The target is a nucleotidyltransferase from the PVC group.

Target sequence: MDCDAHAIFDIVSHRLPAAGIDAIMIGGHAVNHYGVVRATQDIDFMITTTDEHAVRRILRDAGFTNIAVHEMVTFFSRPGSSLRIDFLKVDRSTMDQLLANAETIEYFDGHRVKVPRLRDLLAMKLFSLTHGDATRQDKDFPDIVHLVIENGVNVETELQELSQTFGTDAIYAALSKRIKELIDA

Starting binder: NDDDDELLLTLRDLGPDDRPFKLVRRDGDYYLYFYNDDGDEDVIRVEVDDDDDDDDDEVIDFIFRIAMRAMNDYFLPIKNFFDFLESR

Computed backbone of the complex, before any changes:
């Protein structure tokens, strides 16, 4: 992990909490925390929309001066860096729902960050798989399979329940089949 | 004023063939225009660091990386997920 990654994890674990800004680590690093270790290019967080201006100021002052602002996501990088930091913006109600069950963990050299509970991470990936395009199928499907296996998620109860709410019967059947193939191999 | 907008390029390889992404320079910032899944025009505003002006190729590369991933990775499935949670 390069020095830009160290800088961003330091900001999220110290400067954002000191400013009263809630942040949740999502995406590939959240998947990595739950034991599905794979290369990830970006570092992804969730913040509230109302905190975006303060986050942008803090990151700009820390040298992350390439800034792209969209209604849903604000992207950052340092000039010359291939590391992109993405802040997904949600309303306070959504943030509070996720925070209520989030875990505070030590991640990436002892930084304390919040991560969604596994059930919520799986829900997000199931929803993305169901409503996304073919590129999501290549990313989210294997992530769900390996998250279930690595964490001992019960396929017939927990995954089935999540799939009813955030997925489809067809997606559940495909996930269940693939999980059983890998466990039996 | 809108007459001062400079169209820099049309990104034919990004977005549907009939609605490619468009990159515009306006008042020192870059604007990436595209059409979302609802068919509405949407925009990403890109701020640049004036101290590094001779790195325009680097800023353009940053914009391309955003455009390649923003439509597929974040904007539609995640927004719909949060809208679903709010409706419960």
């Amino acid at each position: 992990m390069d020095c830009d990654a160290h800088a961003i994890f330091d900001i999220v674990s110290h400067r954002l909490p000191a400013a009263g800004i809630d942040a949740i680590m999502i995406g590939g690093h959240a998947v990595n925390h739950y034991g599905v270790v794979r290369a990830t290019q970006d570092i992804d967080f969730m913040i509230t929309t109302t905190d975006e201006h303060a986050v942008r100021r803090i990151l700009r002052d820390a040298g992350f001066t390439n800034i792209a602002v969209h209604e849903m996501v604000t992207f950052f990088s340092r000039p010359g860096s291939s590391l992109r930091i993405d802040f997904l913006k949600v309303d306070r109600s959504t943030m509070d729902q996720l925070l209520a069950n989030a875990e505070t963990i030590e991640y990436f050299d002892g930084h304390r960050v919040k991560v969604p509970r596994l059930r919520d991470l799986l829900a997000m990936k199931l929803f993305s798989l169901t409503h996304g395009d073919a590129t999501r199928q290549d990313k989210d499907f294997p992530d769900i399979v390996h998250l279930v296996i690595e964490n001992g998620v019960n396929v017939e109860t927990e995954l089935q329940e999540l799939s009813q709410t955030f997925g489809t019967d067809a997606i559940y059947a495909a996930l269940s089949k693939r999980i059983k193939e890998l466990i039996d191999a | 004023n809108d007459d001062d907008d400079e169209l820099l390029l049309t990104l034919r390889d990004l977005g549907p063939d009939d609605r490619p992404f468009k990159l515009v320079r306006r008042d020192g910032d870059y604007y990436l225009y595209f059409y979302n899944d609802d068919g509405d025009e949407d925009v990403i505003r890109v701020e640049v660091d004036d101290d590094d002006d001779d790195d325009d190729d680097e800023v353009i590369d940053f914009i391309f990386r955003i455009a390649m991933r923003a439509m597929n990775d974040y904007f539609l499935p995640i927004k719909n997920f949060f809208d679903f949670l709010e409706s419960r």

All structures here are computer models, and every effect on binding is predicted from them rather than measured.

## Round 1

Note on I to R at position 44, E to A at 47 and F to L at 62: predicted binding drops sharply. In the starting design, binder I44 rests on target A68 and H70, E47 pairs with target R56 and R60, and F62 covers the target's sheet around A68 and F75. The variant cannot be placed reliably, so its contacts are unknown. The starting design remains the incumbent.

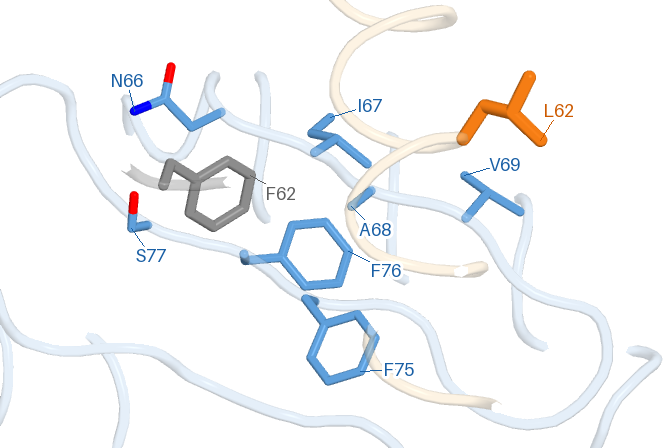
F to L at 62, overlaid on the earlier pose, with the old side chain gray, the new one orange, and target residues including A68 and F75 blue. Only one of the repeated predictions is pictured each time, with dashes for its possible hydrogen bonds; the text counts only contacts that most of the models share.

## Round 2

The variant with N to D at position 72, E to N at 86 and R to K at 88 is scored as inconsequential for predicted binding. Binder N86 sheds a likely repulsion from target D91 and hydrogen-bonds to target T94 and Q97, while positions 72 and 88 stay peripheral. Binder D73 loses its salt bridge to target R136, perhaps offsetting the gain. The incumbent stays.

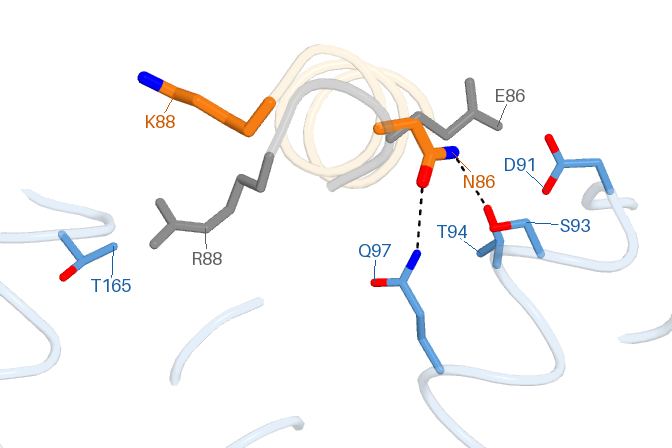
E to N at 86 and R to K at 88, with target D91, T94, Q97 and T165.

## Round 3

The variant with R to K at position 45, Y to E at 74 and F to E at 84 is annotated as preserving predicted affinity. Binder K45 keeps the backbone hydrogen bond to target V69. Position 74 gives up hydrogen bonds to target D44 and D86, and position 84 retains only target F127. Neither aromatic ring seems essential here, but the mutations are not kept.

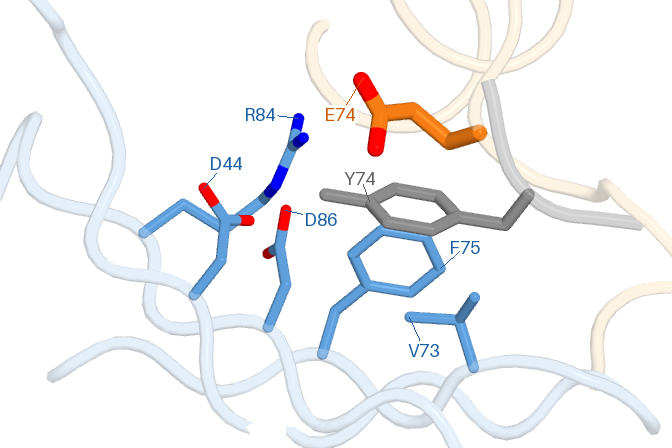
Y to E at 74, with target D44, F75 and D86.

## Round 4

Carrying R to Y at position 65, A to M at 70 and R to K at 88, the binder is predicted to be far stronger than the incumbent. On its first helix, R65 offered only a backbone hydrogen bond to target R84; Y65 lies against target D42, F75 and R84 and hydrogen-bonds to D86. Binder M70 reaches target H70 and F75, which alanine did not, while K88 makes no lasting contact. Fuller coverage of the sheet probably explains the gain, though no mutation is isolated. All three carry forward.

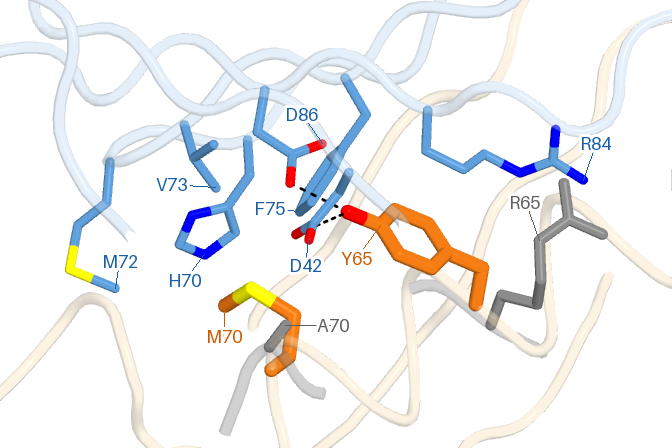
R to Y at 65 and A to M at 70, with target H70, F75, R84 and D86.

## Round 5

Note on I to R at position 44, V to T at 48 and F to L at 82: computed binding falls steeply, and the incumbent stands. No dependable pose emerges. Arginine may suit target A68 and H70 poorly, and leucine may underfill the space binder F82 occupies among target M46, L98 and M124. Binder V48 only grazed the target.

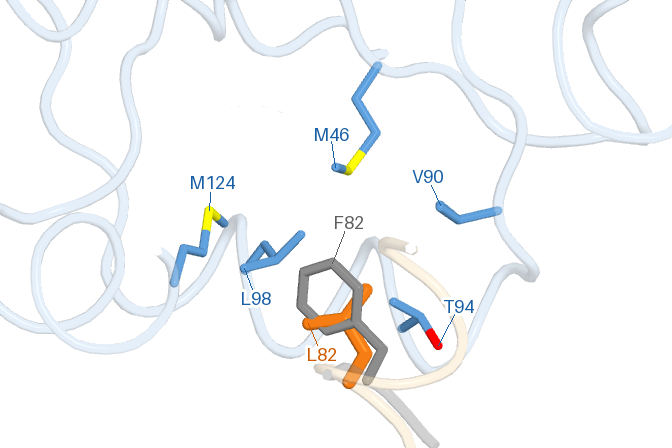
F to L at 82, with target M46, T94, L98 and M124.

## Round 6

For I to T at position 44, D to E at 49 and I to L at 66, the computed verdict is strongly detrimental. Both binder isoleucines touched target A68, whereas loop residue D49 was marginal. Disturbed hydrophobic packing is plausible, but the variant's placement is too uncertain to confirm it. Nothing carries forward.

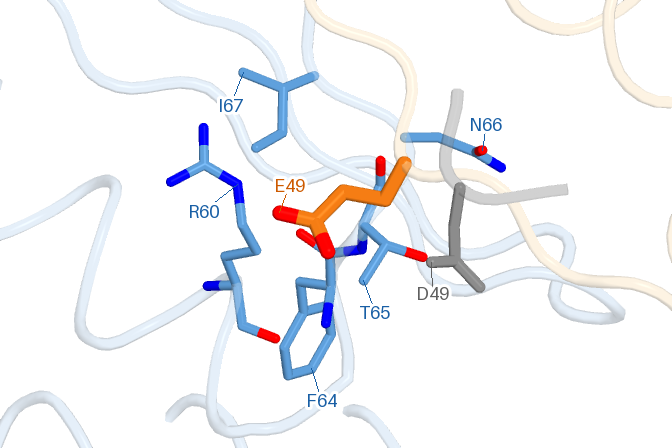
D to E at 49, overlaid on the earlier pose, with target T65 and N66.

## Round 7

The variant with V to W at position 48, N to D at 72 and D to P at 73 is annotated as affinity-enhancing in the model. Where asparagine only brushed the surface, binder D72 forms salt bridges with target R136 and K139. Binder P73 removes a negative charge near target D133 and leans on R136; proline also tends to suit the start of a helix. Binder W48 remains marginal, so the improved charge arrangement is the likelier cause. This becomes the incumbent.

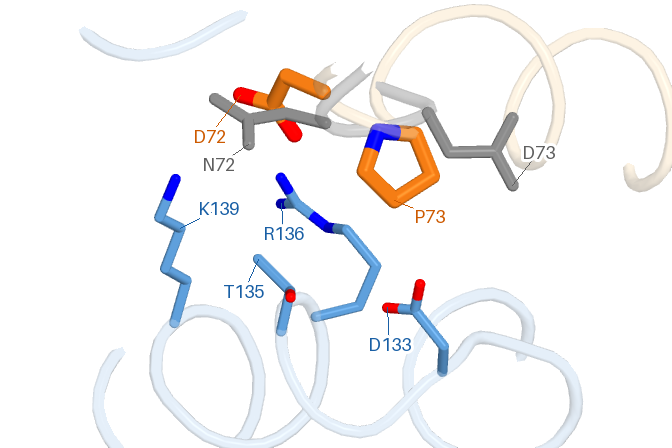
N to D at 72 and D to P at 73, with target D133, R136 and K139.

## Round 8

Carrying Y to M at position 65 and P to V at 73, the binder is expected to be much weaker than the incumbent, which stays. Lacking tyrosine's ring and hydroxyl, M65 keeps target R84 but loses target F75 and the hydrogen bonds to target D42 and D86. Binder V73 scarcely reaches target R136. Either loss could contribute.

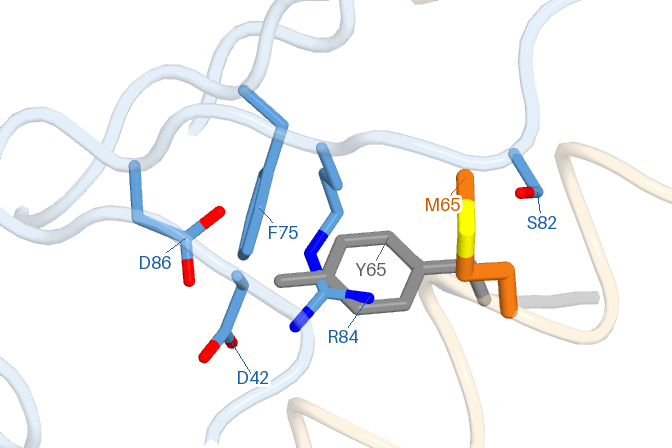
Y to M at 65, with target D42, F75, R84 and D86.

## Round 9

Note on D to H at position 42, E to M at 58 and L to S at 85: modelled binding goes far down, so the incumbent holds. Binder D42 hydrogen-bonded to target H70, E58 to the backbone of target G80, and L85 touched target F166. With widely separated sites changed and no trustworthy pose, the cause is unresolved.

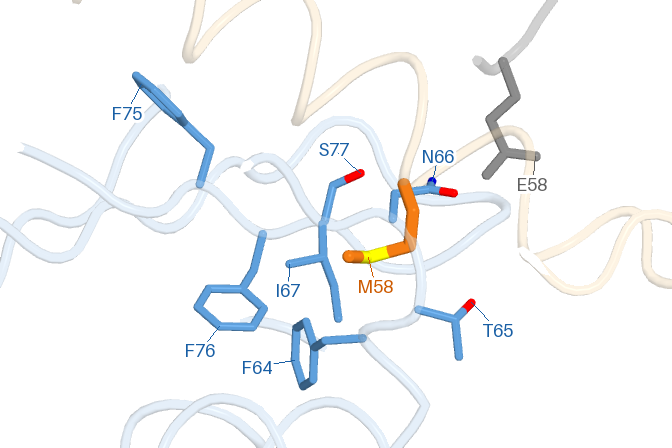
E to M at 58, overlaid on the earlier pose, with target N66, F76 and S77.

## Round 10

The variant with V to W at position 46, F to H at 62 and R to V at 69 is scored as highly detrimental to predicted binding. Binder W46 meets target A68, but the smaller, more polar H62 only skims the sheet that phenylalanine covered. Binder V69 still touches target F75 yet cannot replace arginine's salt bridges to target D42, D44 and D86. These losses probably dominate, and the variant is dropped.

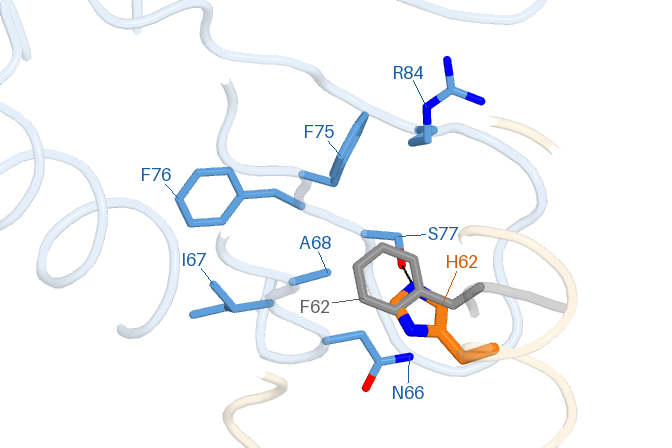
F to H at 62, with target N66, A68, F75 and S77.

## Round 11

The variant with I to W at position 44 and E to L at 47 is annotated as greatly lowering predicted affinity. Binder W44 extends to target V73 and F75, but binder F62 and Y65 each lose some packing, suggesting that the bulky ring displaces its neighbours. Binder L47 keeps the backbone pairing with target I67 and forfeits the salt bridge to target R60. The incumbent stays.

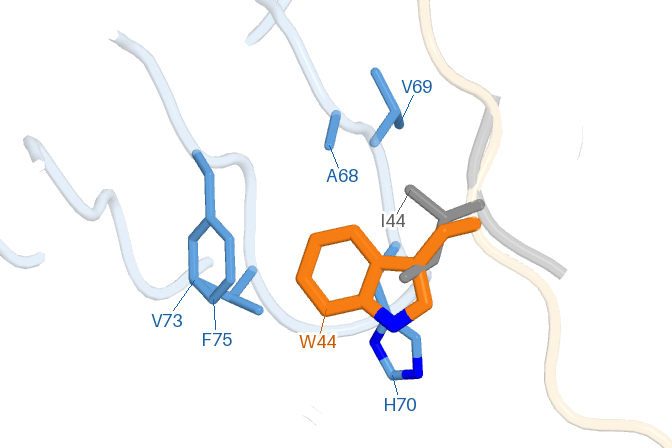
I to W at 44, with target A68, H70, V73 and F75.

## Round 12

Carrying R to K at position 45 and P to L at 77, the binder is predicted to be stronger than the incumbent, and replaces it. On the second helix, P77 touched only target S128; L77 also reaches target H131, G132 and R136. Binder K45 keeps its backbone bond to target V69 and no longer sits close to the like charge of target R56. Lysine also appeared in the neutral round 3, which points toward leucine without proving it responsible.

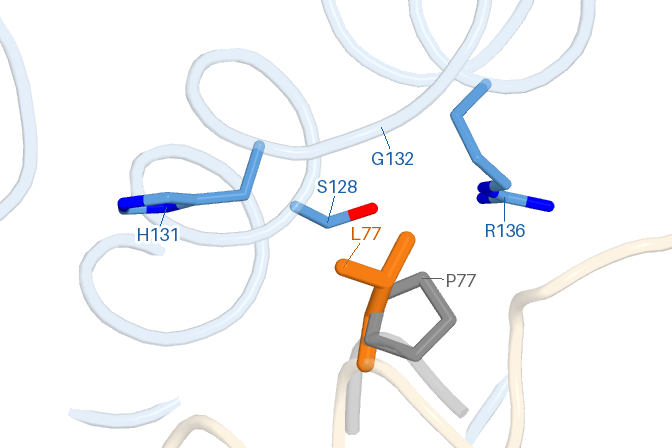
P to L at 77, with target S128, H131, G132 and R136.

## Round 13

Note on F to L at position 34, I to F at 78 and F to M at 81: expected binding falls a long way. In the incumbent, which is retained, F34 meets target H70, I78 meets target L88, and F81 nestles among target A123, M124, F127 and F166. The variant has no reliable pose. Every replacement is still hydrophobic, so shape may matter as well.

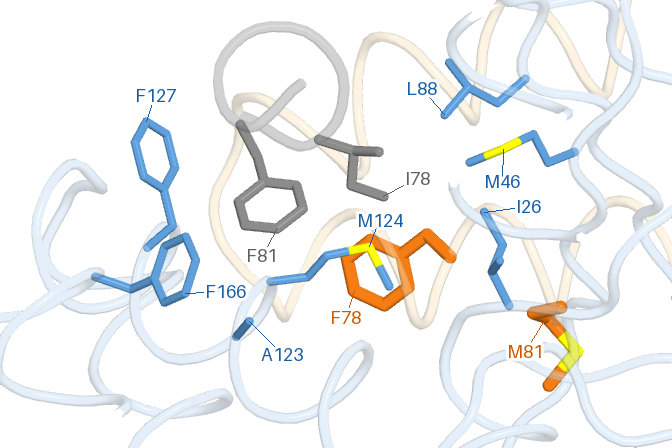
F to M at 81 and I to F at 78, overlaid on the earlier pose, with target L88, M124, F127 and F166.

## Round 14

For E to Y at position 47, R to V at 69 and L to I at 77, the predicted verdict is severely detrimental. Binder Y47 and V69 still touch the target, but the salt bridges at both positions vanish. Binder I77, branched nearer the backbone, contacts target F127 and S128 and no longer reaches H131, G132 or R136. Binder F62 also loses packing, so the damage may be shared. The incumbent is unchanged.

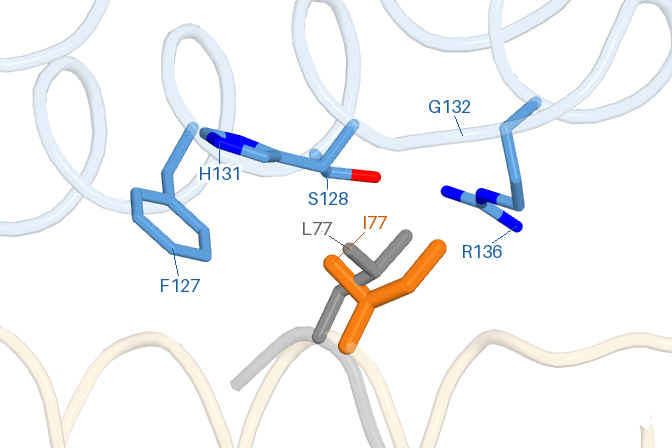
L to I at 77, with target F127, S128, H131 and R136.

## Round 15

Carrying E to G at position 47, P to G at 73 and F to Y at 84, the binder is modelled as far weaker than the incumbent and is set aside. No convincing pose is found. The glycines remove side chains that engaged target R60 and R136 and may loosen the backbone, while tyrosine adds a hydroxyl to a ring that faced target F127 and F166.

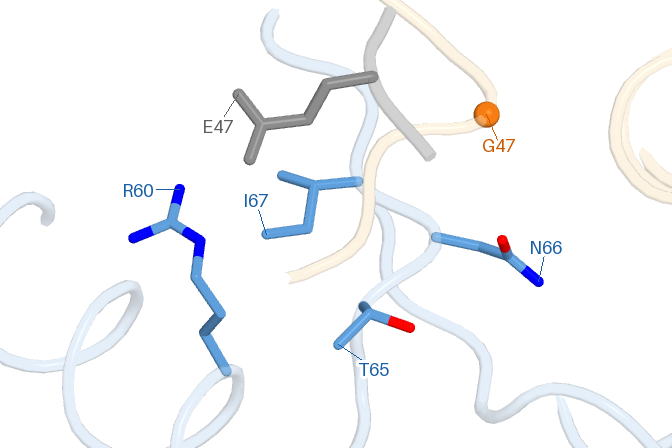
E to G at 47, overlaid on the earlier pose, with target R60 and I67.

## What the predictions favor

The best design is the round 12 variant, predicted to bind far better than the start. It carries K45, W48, Y65, M70, D72, P73, L77 and K88.

Final sequence: NDDDDELLLTLRDLGPDDRPFKLVRRDGDYYLYFYNDDGDEDVIKVEWDDDDDDDDDEVIDFIFYIAMRMMDPYFLLIKNFFDFLESK

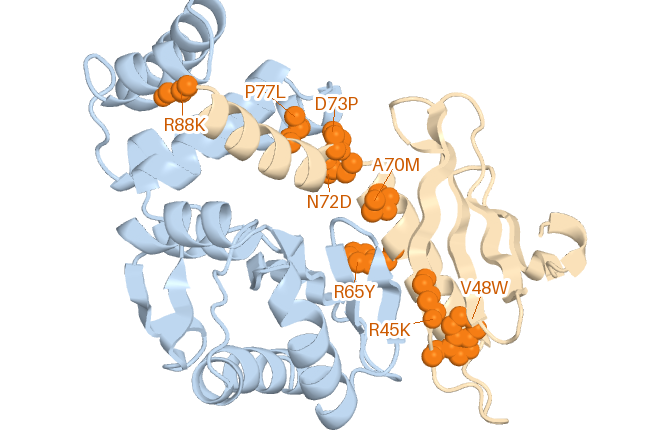
The final complex, with the target pale blue, the binder pale orange and side chains changed from the start as orange spheres.

The predictions favor a binder strand that pairs through positions 45 and 47 with the backbone of target V69 and I67. Beside it, they favor hydrophobic cover over target A68, H70 and F75: a moderately sized I44, aromatic F62 and Y65, and aliphatic I66 and M70.

Around this patch, the favored designs match charges. Binder E47 faces target R60, binder R69 faces the target's acidic D42, D44 and D86, and binder D72 faces target R136 and K139. The second helix starts with P73 and presents L77 toward target H131, I78 toward target L88, and F81 and F82 toward the hydrophobic surface around target M124. Binder positions 48 and 88 contribute little direct contact.

Because mutations come in groups, each preference is an inference. On that basis, the predictions argue against charged, polar or oversized residues at binder position 44, smaller side chains at 62, losing the ring at 65, and trading the salt bridges at 47 and 69 for nonpolar contact.